Q: A tryptophan sits in a loop at the binding site of this bacterial SH3 domain-containing protein. What are the sequences of the target and the nanobody facing it?

A: The target: MALPALAYGSDSGTVYCGTNDVAVRHRTYDYTVIQVPSGTTIDTRNYASYTTSTTTTLISGTKTWRVLSWEGGVDASATYGFCWGN

The starting nanobody: EVQLVESGGGLVQPGGSLRLSCAASGRSFSTAIMGWFRQAPGKGRELVASIDGSGTYIYYPDSVEGRFTISRDNAKRMVYLQMNSLRAEDTAVYYCAADVEIAPGDYEDYWGQGTQVTVSS

Modelled complex:
């Protein structure tokens, strides 16, 4: 049922924000690494249970993003990059 | 195409120390997220340390916090795990792991073959 989505240990993509800042919404469990652009870690979280949260940045333009959680996993249906106002 | 080779495992008494090394070959070491996992017989694989490419973001679970230290040397393409105050429950095969960007937007996880650590009186 939901286990295949919960078994994904990472998710990534590209967001096209122009002059707006990049943000990453993520739903993960356990130790989580958030990268913007991909390869550059900008935030980490450590959740006791699956938790949805957002990491905002001061990085604009077209950027890749990546979320990794080796042990707990990443809910890909609730994890994505988006553009944050300001 | 990325290879990870662990070394430094062995037999040690409780309270002792070991330093594990992981030599990485192949692409993109300096940006890879590196980690050490362990697996005891009959148990699942467990993350015991993680370090990002810059060395700024480091993680340990409570079971090893204060006793284990991960570090990396990007120039030498090495990752280390210093294990102090070892306990019997630390007995496991220890694996080096890497999360590597192999193409834009494409990632693969690579694993070493493991090194045995045995803590026994």
């Amino acid at each position: 049922m939901a286990l295949p989505a919960l078994a994904y240990g990472s998710d990534s993509g590209t967001v096209y924000c122009g002059t707006n800042d990049v943000a990453v919404r993520h739903r993960t469990y356990d130790y989580t690494v958030i990268q913007v652009p991909s390869g550059t870690t900008i935030d980490t979280r450590n959740y006791a249970s699956y938790t949805t949260s957002t990491t905002t940045t001061l990085i604009s333009g077209t950027k890749t993003w990546r979320v990794l959680s080796w042990e707990g996993g990443v809910d890909a249906s609730a994890t994505y990059g988006f553009c944050w106002g300001n | 195409e990325v290879q990870l080779v662990e070394s430094g495992g062995g037999l040690v008494q409780p309270g002792g120390s070991l330093r594990l090394s992981c030599a990485a070959s192949g692409r993109s070491f300096s940006t890879a997220i590196m980690g050490w996992f362990r697996q005891a017989p009959g148990k699942g694989r467990e993350l015991v340390a993680s370090i990002d490419g810059s060395g700024t973001y480091i993680y340990y679970p409570d079971s090893v916090e204060g006793r284990f230290t991960i570090s990396r040397d990007n120039a030498k393409r090495m990752v280390y795990l210093q294990m102090n105050s070892l306990r019997a429950e630390d007995t496991a095969v220890y694996y080096c792991a890497a999360d590597v960007e192999i193409a834009p937007g494409d990632y693969e996880d690579y694993w070493g073959q493991g090194t045995q650590v045995t803590v026994s009186s």

Numbering runs sequentially along each chain, not by an antibody scheme. None of these binders has been made or assayed; structures and outcomes alike are predictions.

Q: How does the starting design sit?

A: The tryptophan, target Trp70, meets nanobody Ile33, Phe37, Leu47 and Asp109. CDR2 lies along the target strand from Thr41 to Thr44, and CDR3 reaches target Arg66. Each candidate makes one change to the incumbent, the best nanobody so far.

Q: Is Tyr57 to Val, in CDR2, worth synthesizing for tighter binding?

A: No, it is predicted to bind far worse. The tyrosine lies across target Thr41 through Thr44 and hydrogen bonds to the backbone of Ile42. Valine, which gives no reliable pose, is probably too short to cover that stretch and has no hydroxyl to offer.

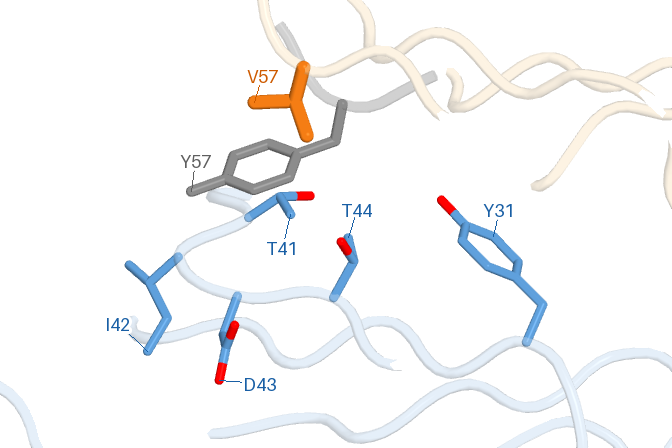
Tyr57 to Val beside target Thr41 through Thr44, with the old side chain gray, the new one orange and target residues blue. Only one of the repeated predictions is pictured each time, with dashes for its possible hydrogen bonds; the discussion ignores those that don't recur across predictions.

Q: What does Tyr107 to Gly, in CDR3, do to binding?

A: It strengthens predicted binding, and this candidate becomes the incumbent. Tyrosine rests against target Ser38 and Arg66, whereas glycine only grazes Arg66. Nanobody Asp99 loses touch with target Leu68, but nanobody Glu101 gains a hydrogen bond to target Ser38, and the backbone of nanobody Gly105 gains one to target Ser12. Removing the side chain may let the loop settle closer.

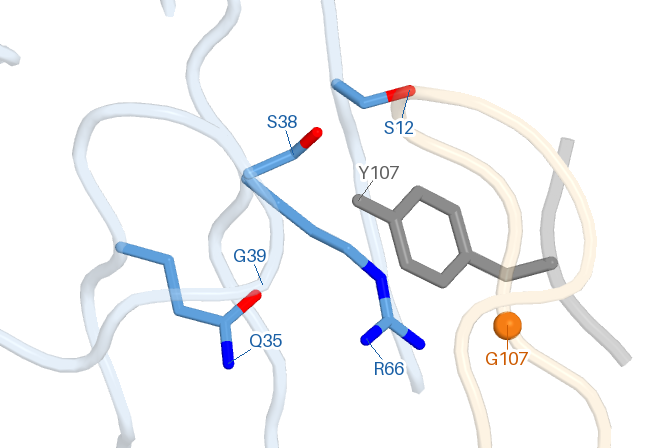
Tyr107 to Gly, with target Ser12, Ser38 and Arg66.

Q: Good or bad for binding: Tyr57 to Arg?

A: Very bad, by prediction, with no dependable pose. Arginine has length and can donate hydrogen bonds, but its flexible, charged chain seems a poor substitute for a ring lying on the target's Thr41 to Thr44 strand.

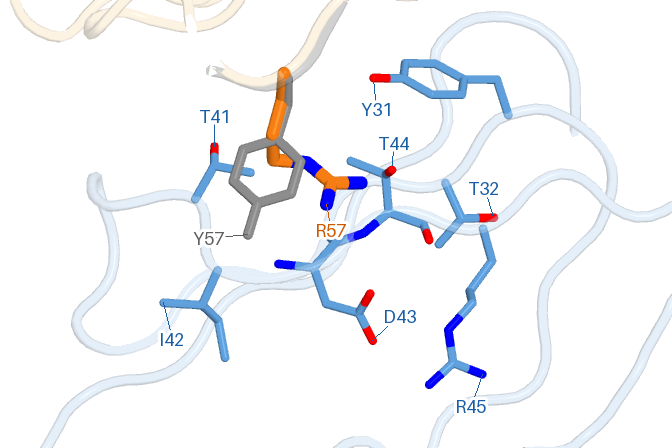
Tyr57 to Arg, laid onto the earlier pose, with target Thr41 through Thr44.

Q: Is Glu101 to Arg, in CDR3, worth making?

A: No, the expected binding is far worse. Glutamate nestles against target Ser38 and hydrogen bonds to it, while the arginine candidate has no trustworthy pose. Swapping an acceptor for a donor, and bringing positive charge near target Arg66, could both hurt.

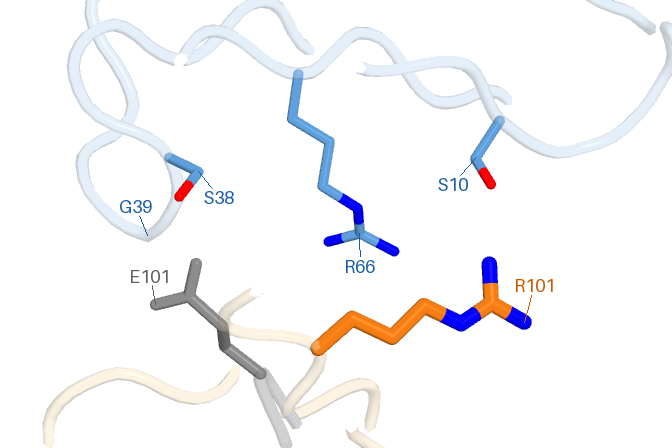
Glu101 to Arg, laid onto the earlier pose, with target Ser38, Gly39 and Arg66.

Q: What does Ser50 to Gly, in CDR2, do?

A: It sharply weakens predicted binding. Serine touches target Tyr31, and with glycine no clear pose emerges. That small contact hardly explains so large a loss, though glycine might also loosen the nanobody's own strand.

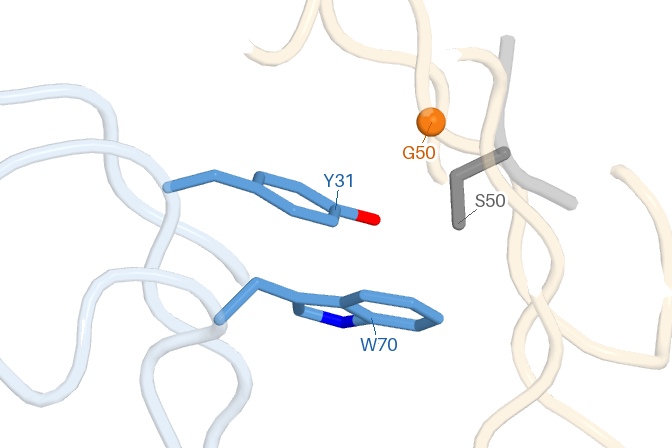
Ser50 to Gly, with target Tyr31 and Trp70.

Q: Good or bad: Gly107 to Val?

A: Bad, and by a wide predicted margin. Glycine merely brushes target Arg66, yet valine leaves the complex without a convincing pose. Since glycine also beats tyrosine, the loop probably needs either the space or the backbone freedom it provides.

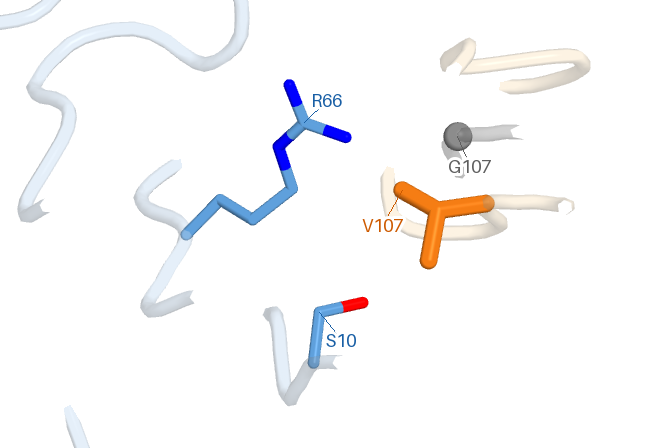
Gly107 to Val, with target Ser10 and Arg66.

Q: Would Glu101 to Ser be worth synthesizing?

A: No, its modelled binding is far worse, and its pose is unresolved. Serine can hydrogen bond, but may not reach target Ser38 as glutamate does. Taken with arginine, this suggests the position wants a long, negatively charged acceptor.

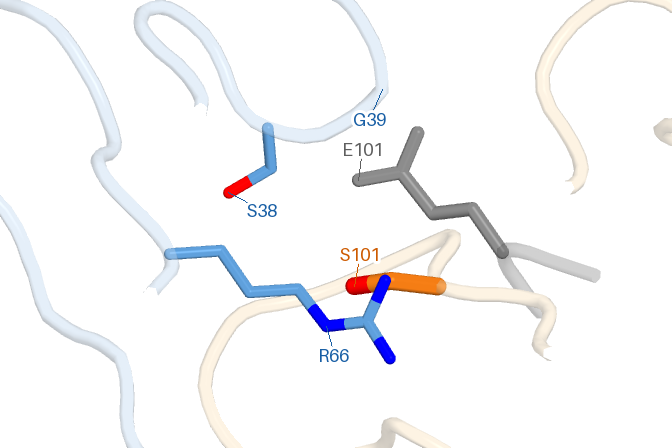
Glu101 to Ser, with target Ser38, Gly39 and Arg66.

Q: What does Tyr57 to Gly do to binding?

A: It greatly weakens computed binding, and no firm pose remains. Glycine has nothing to lay over target Thr41 through Thr44, and no side chain to bond with the Ile42 backbone.

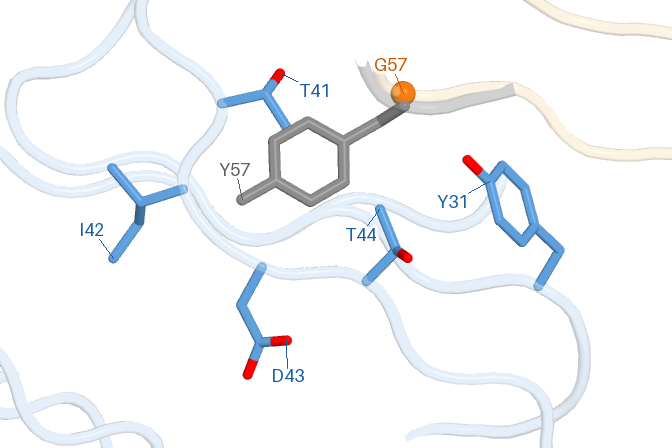
Tyr57 to Gly, laid onto the earlier pose, with target Thr41 through Thr44.

Q: Good or bad: Ile33 to Leu, in CDR1?

A: Good, in the prediction, so Leu33 joins Gly107 in the incumbent. Both side chains touch target Val33, Leu68 and Trp70, and nanobody Ala97 now meets Trp70 too. Leucine branches farther from the backbone, which may fit this hydrophobic patch more comfortably.

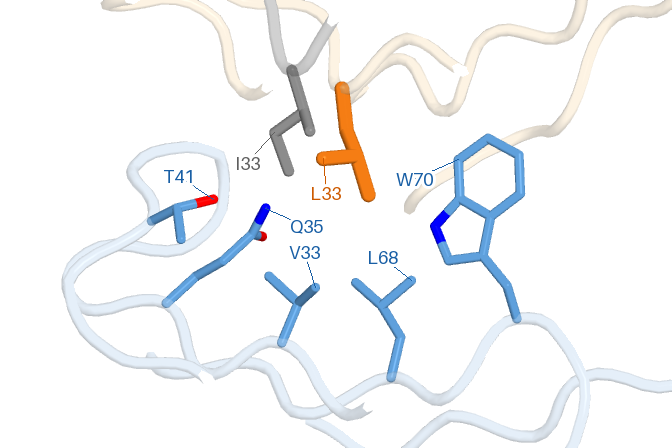
Ile33 to Leu, with target Val33, Leu68 and Trp70.

Q: With Leu33 in place, is Tyr57 to Arg worth making?

A: No, it is again predicted to bind far worse, with no reliable pose. Tyrosine still covers the same target strand and bonds to the Ile42 backbone, and the CDR1 change apparently cannot compensate for losing that.

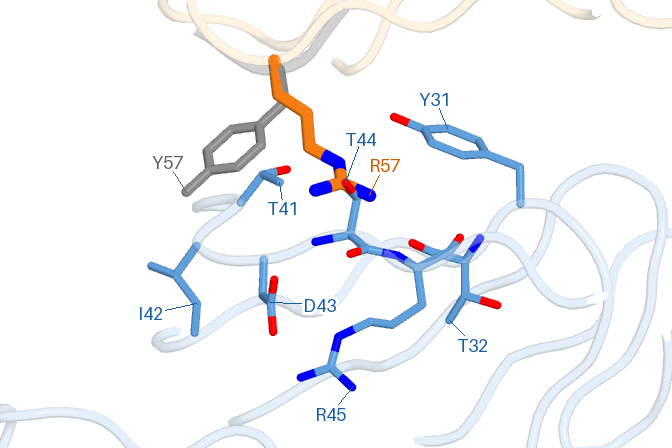
Tyr57 to Arg in the Leu33 design, laid onto the earlier pose, with target Thr41 through Thr44.

Q: What does Asp52 to Thr, in CDR2, do?

A: It weakens modelled binding severely. Aspartate leans on target Thr41, and threonine yields no credible pose. The contact alone doesn't account for this; perhaps aspartate helps shape the loop leading to nanobody Tyr57.

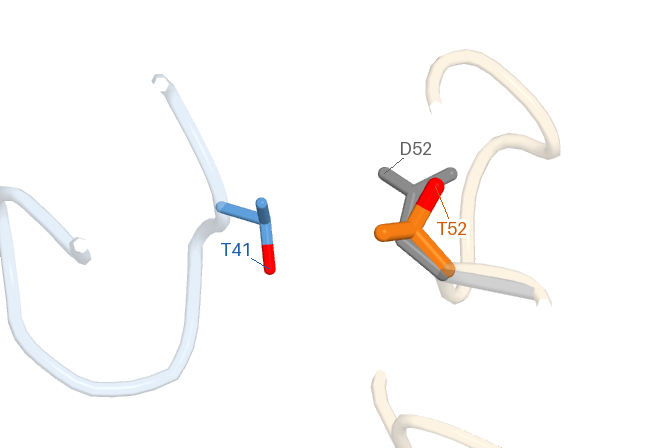
Asp52 to Thr, laid onto the earlier pose, with target Thr41.

Q: Good or bad: Asp109 to Val, in CDR3?

A: Good for predicted binding, and the incumbent takes on Val109. By this stage aspartate only skims target Tyr8, whereas valine sits against both Tyr8 and Trp70. A nonpolar group plausibly suits those rings better than a charge. Nanobody Arg45 also gains contact with target Leu6 and a hydrogen bond to the Pro4 backbone, and nanobody Ser50 regains target Tyr31. Nanobody Leu47 loses its backbone hydrogen bond to target Glu71.

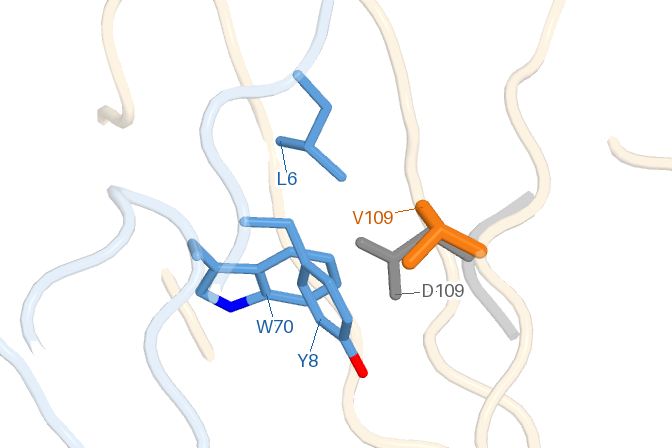
Asp109 to Val, with target Leu6, Tyr8 and Trp70.

Q: Is Tyr57 to Trp worth synthesizing?

A: No, it is predicted to bind worse, though the drop is smaller than with valine, arginine or glycine. Tryptophan still covers target Thr41 through Thr44, but bonds to the backbone of Thr41 instead of Ile42. Nanobody Leu47 and Tyr59 pick up contacts, while nanobody Arg45 and Glu101 lose hydrogen bonds to the backbones of target Pro4 and Gly39. An aromatic ring seems to preserve the pose, with tyrosine fitting best.

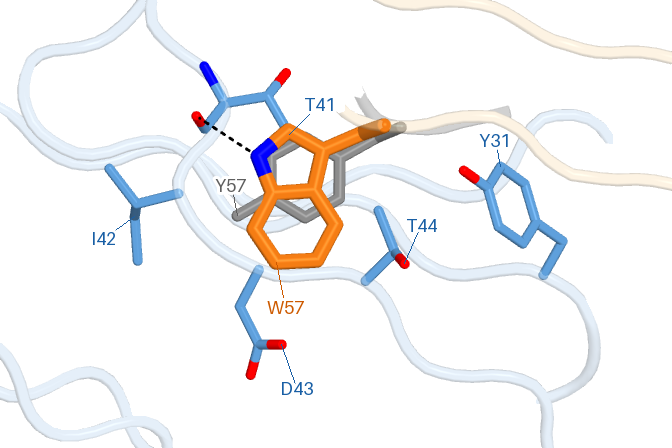
Tyr57 to Trp, with target Tyr31 and Thr41 through Thr44.

Q: What does Asp99 to Thr, in CDR3, do to binding?

A: It weakens predicted binding a great deal. Aspartate forms a salt bridge with target Arg66, hydrogen bonds to Tyr8 and touches Trp70. With threonine the pose shifts: it meets target Gly9, Ser69 and Trp70 and bonds to the Ser69 backbone, while nanobody Arg45 lets go of target Pro4 and Leu6. The salt bridge likely helps hold the nanobody in register.

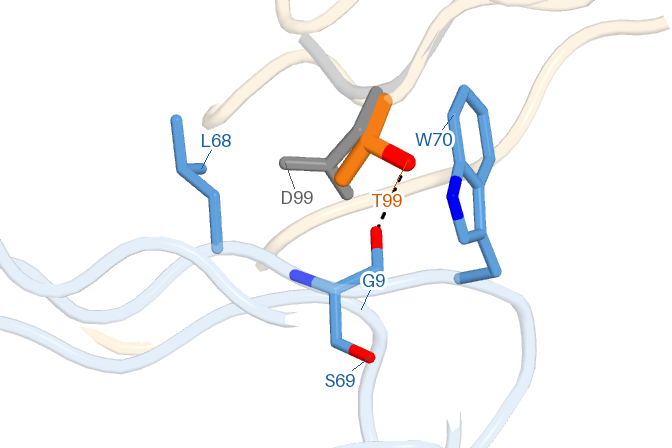
Asp99 to Thr, with the old binder laid onto the new pose, near target Gly9, Ser69 and Trp70.

Q: Good or bad: Gly35 to Tyr, in CDR1?

A: Very bad, as modelled. Glycine scarcely reaches target Trp70. Tyrosine presses against it, and nanobody Trp111 gains contact too, but nanobody Leu33 loses its hold on that ring and Ser50 its hydrogen bond to it. The added bulk probably crowds the space Trp70 occupies.

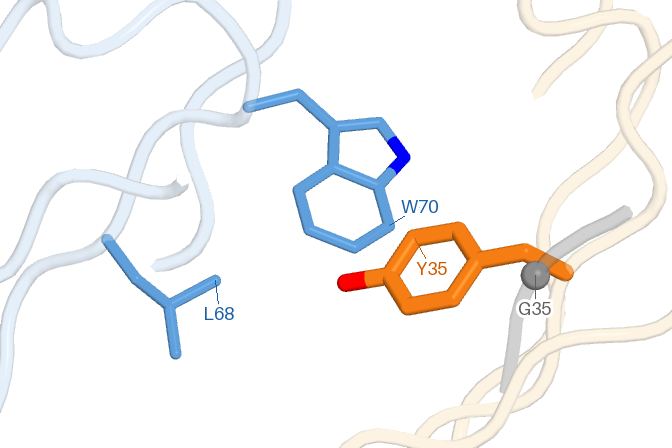
Gly35 to Tyr, with target Leu68 and Trp70.

Q: Would Asp99 to Val be worth making?

A: No, far weaker binding is expected, and no pose stands out. Valine can neither pair with target Arg66 nor hydrogen bond to Tyr8. Like threonine, it is uncharged and branches near the backbone, so either feature could be responsible.

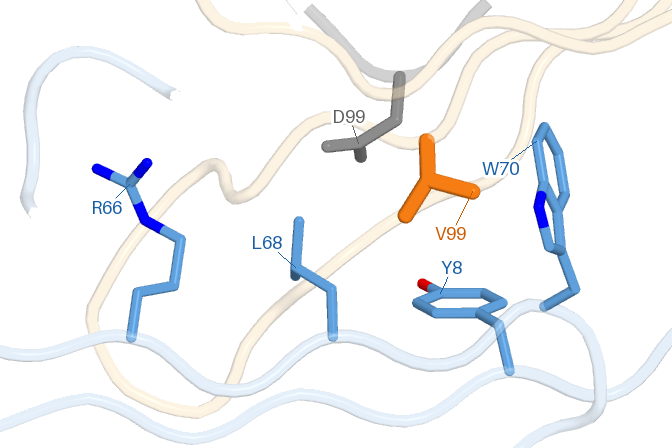
Asp99 to Val, with target Tyr8, Arg66 and Trp70.

Q: What does Pro104 to Thr, in CDR3, do?

A: Nothing notable; predicted binding holds steady and the incumbent stays. Proline touches target Thr64, while threonine has no lasting partner. Nanobody Glu101 and Gly105 lose contacts around target Ser38 and Gly39, perhaps offset by Glu101 reaching target Arg66 and nanobody Phe37 and Leu47 gaining contacts with target Glu71.

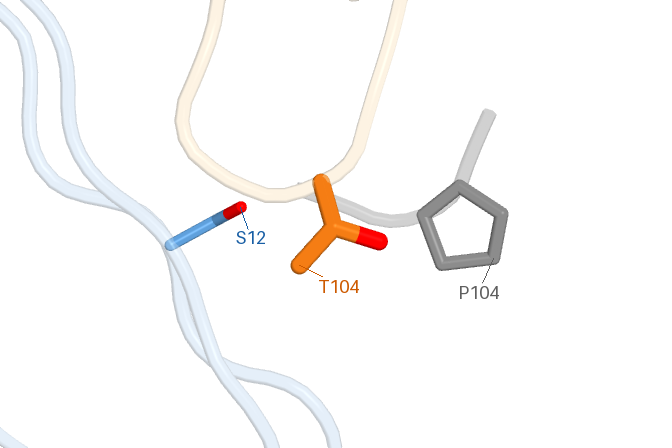
Pro104 to Thr, with the old binder laid onto the new pose, near target Ser12.

Q: Good or bad: Pro104 to Val?

A: Neither, by prediction. Valine keeps the contact with target Thr64, and nanobody Leu47 recovers its backbone hydrogen bond to target Glu71, without enough benefit to displace the incumbent.

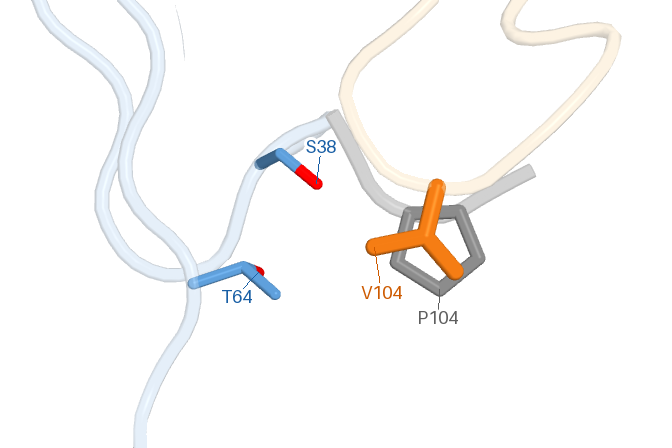
Pro104 to Val, with target Ser38 and Thr64.

Q: Is Pro104 to Ala worth synthesizing?

A: Probably not; computed binding looks unchanged. Alanine also touches target Thr64, though nanobody Arg45 loses its bond to the target's Pro4 backbone. Proline's rigid ring appears dispensable here.

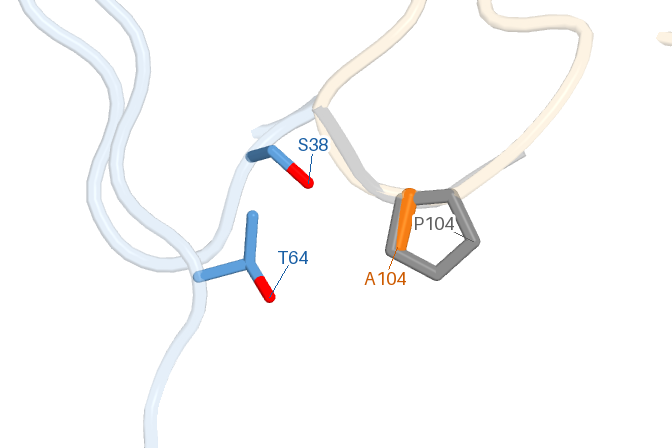
Pro104 to Ala, with target Ser38 and Thr64.

Q: Which design is best overall?

A: The one combining Tyr107 to Gly, Ile33 to Leu and Asp109 to Val. It is predicted to bind far better than the start, with a confidently modelled interface.

Its sequence: EVQLVESGGGLVQPGGSLRLSCAASGRSFSTALMGWFRQAPGKGRELVASIDGSGTYIYYPDSVEGRFTISRDNAKRMVYLQMNSLRAEDTAVYYCAADVEIAPGDGEVYWGQGTQVTVSS

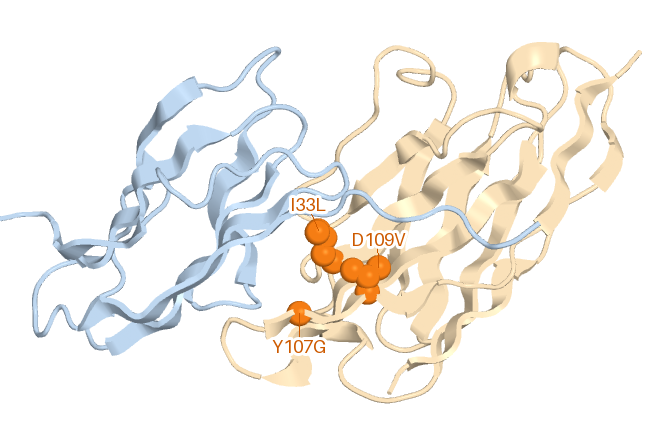
The final complex, with the target pale blue, the binder pale orange and side chains that differ from the start as orange spheres.

Q: So what does this target want from a binder?

A: The predictions favor a mostly nonpolar cradle for target Trp70, formed by nanobody Leu33, Phe37, Leu47, Ala97 and Val109, with Ser50 supplying a hydrogen bond and Gly35 leaving room. They favor tyrosine at nanobody position 57 to cover the target's Thr41 to Thr44 strand, with Asp52 kept nearby.

In CDR3, they favor Asp99 for target Arg66 and Tyr8, Glu101 for target Ser38 and Gly39, and glycine at 107. Nanobody framework residues, including Arg45, also contact target Leu3 through Leu6, though no candidate changes them. Nanobody position 104 tolerates the small side chains tried. The changes to avoid are removing the aromatic ring at 57, giving up the acids at 52, 99 or 101, trimming Ser50 to glycine, and adding bulk at 35 or 107.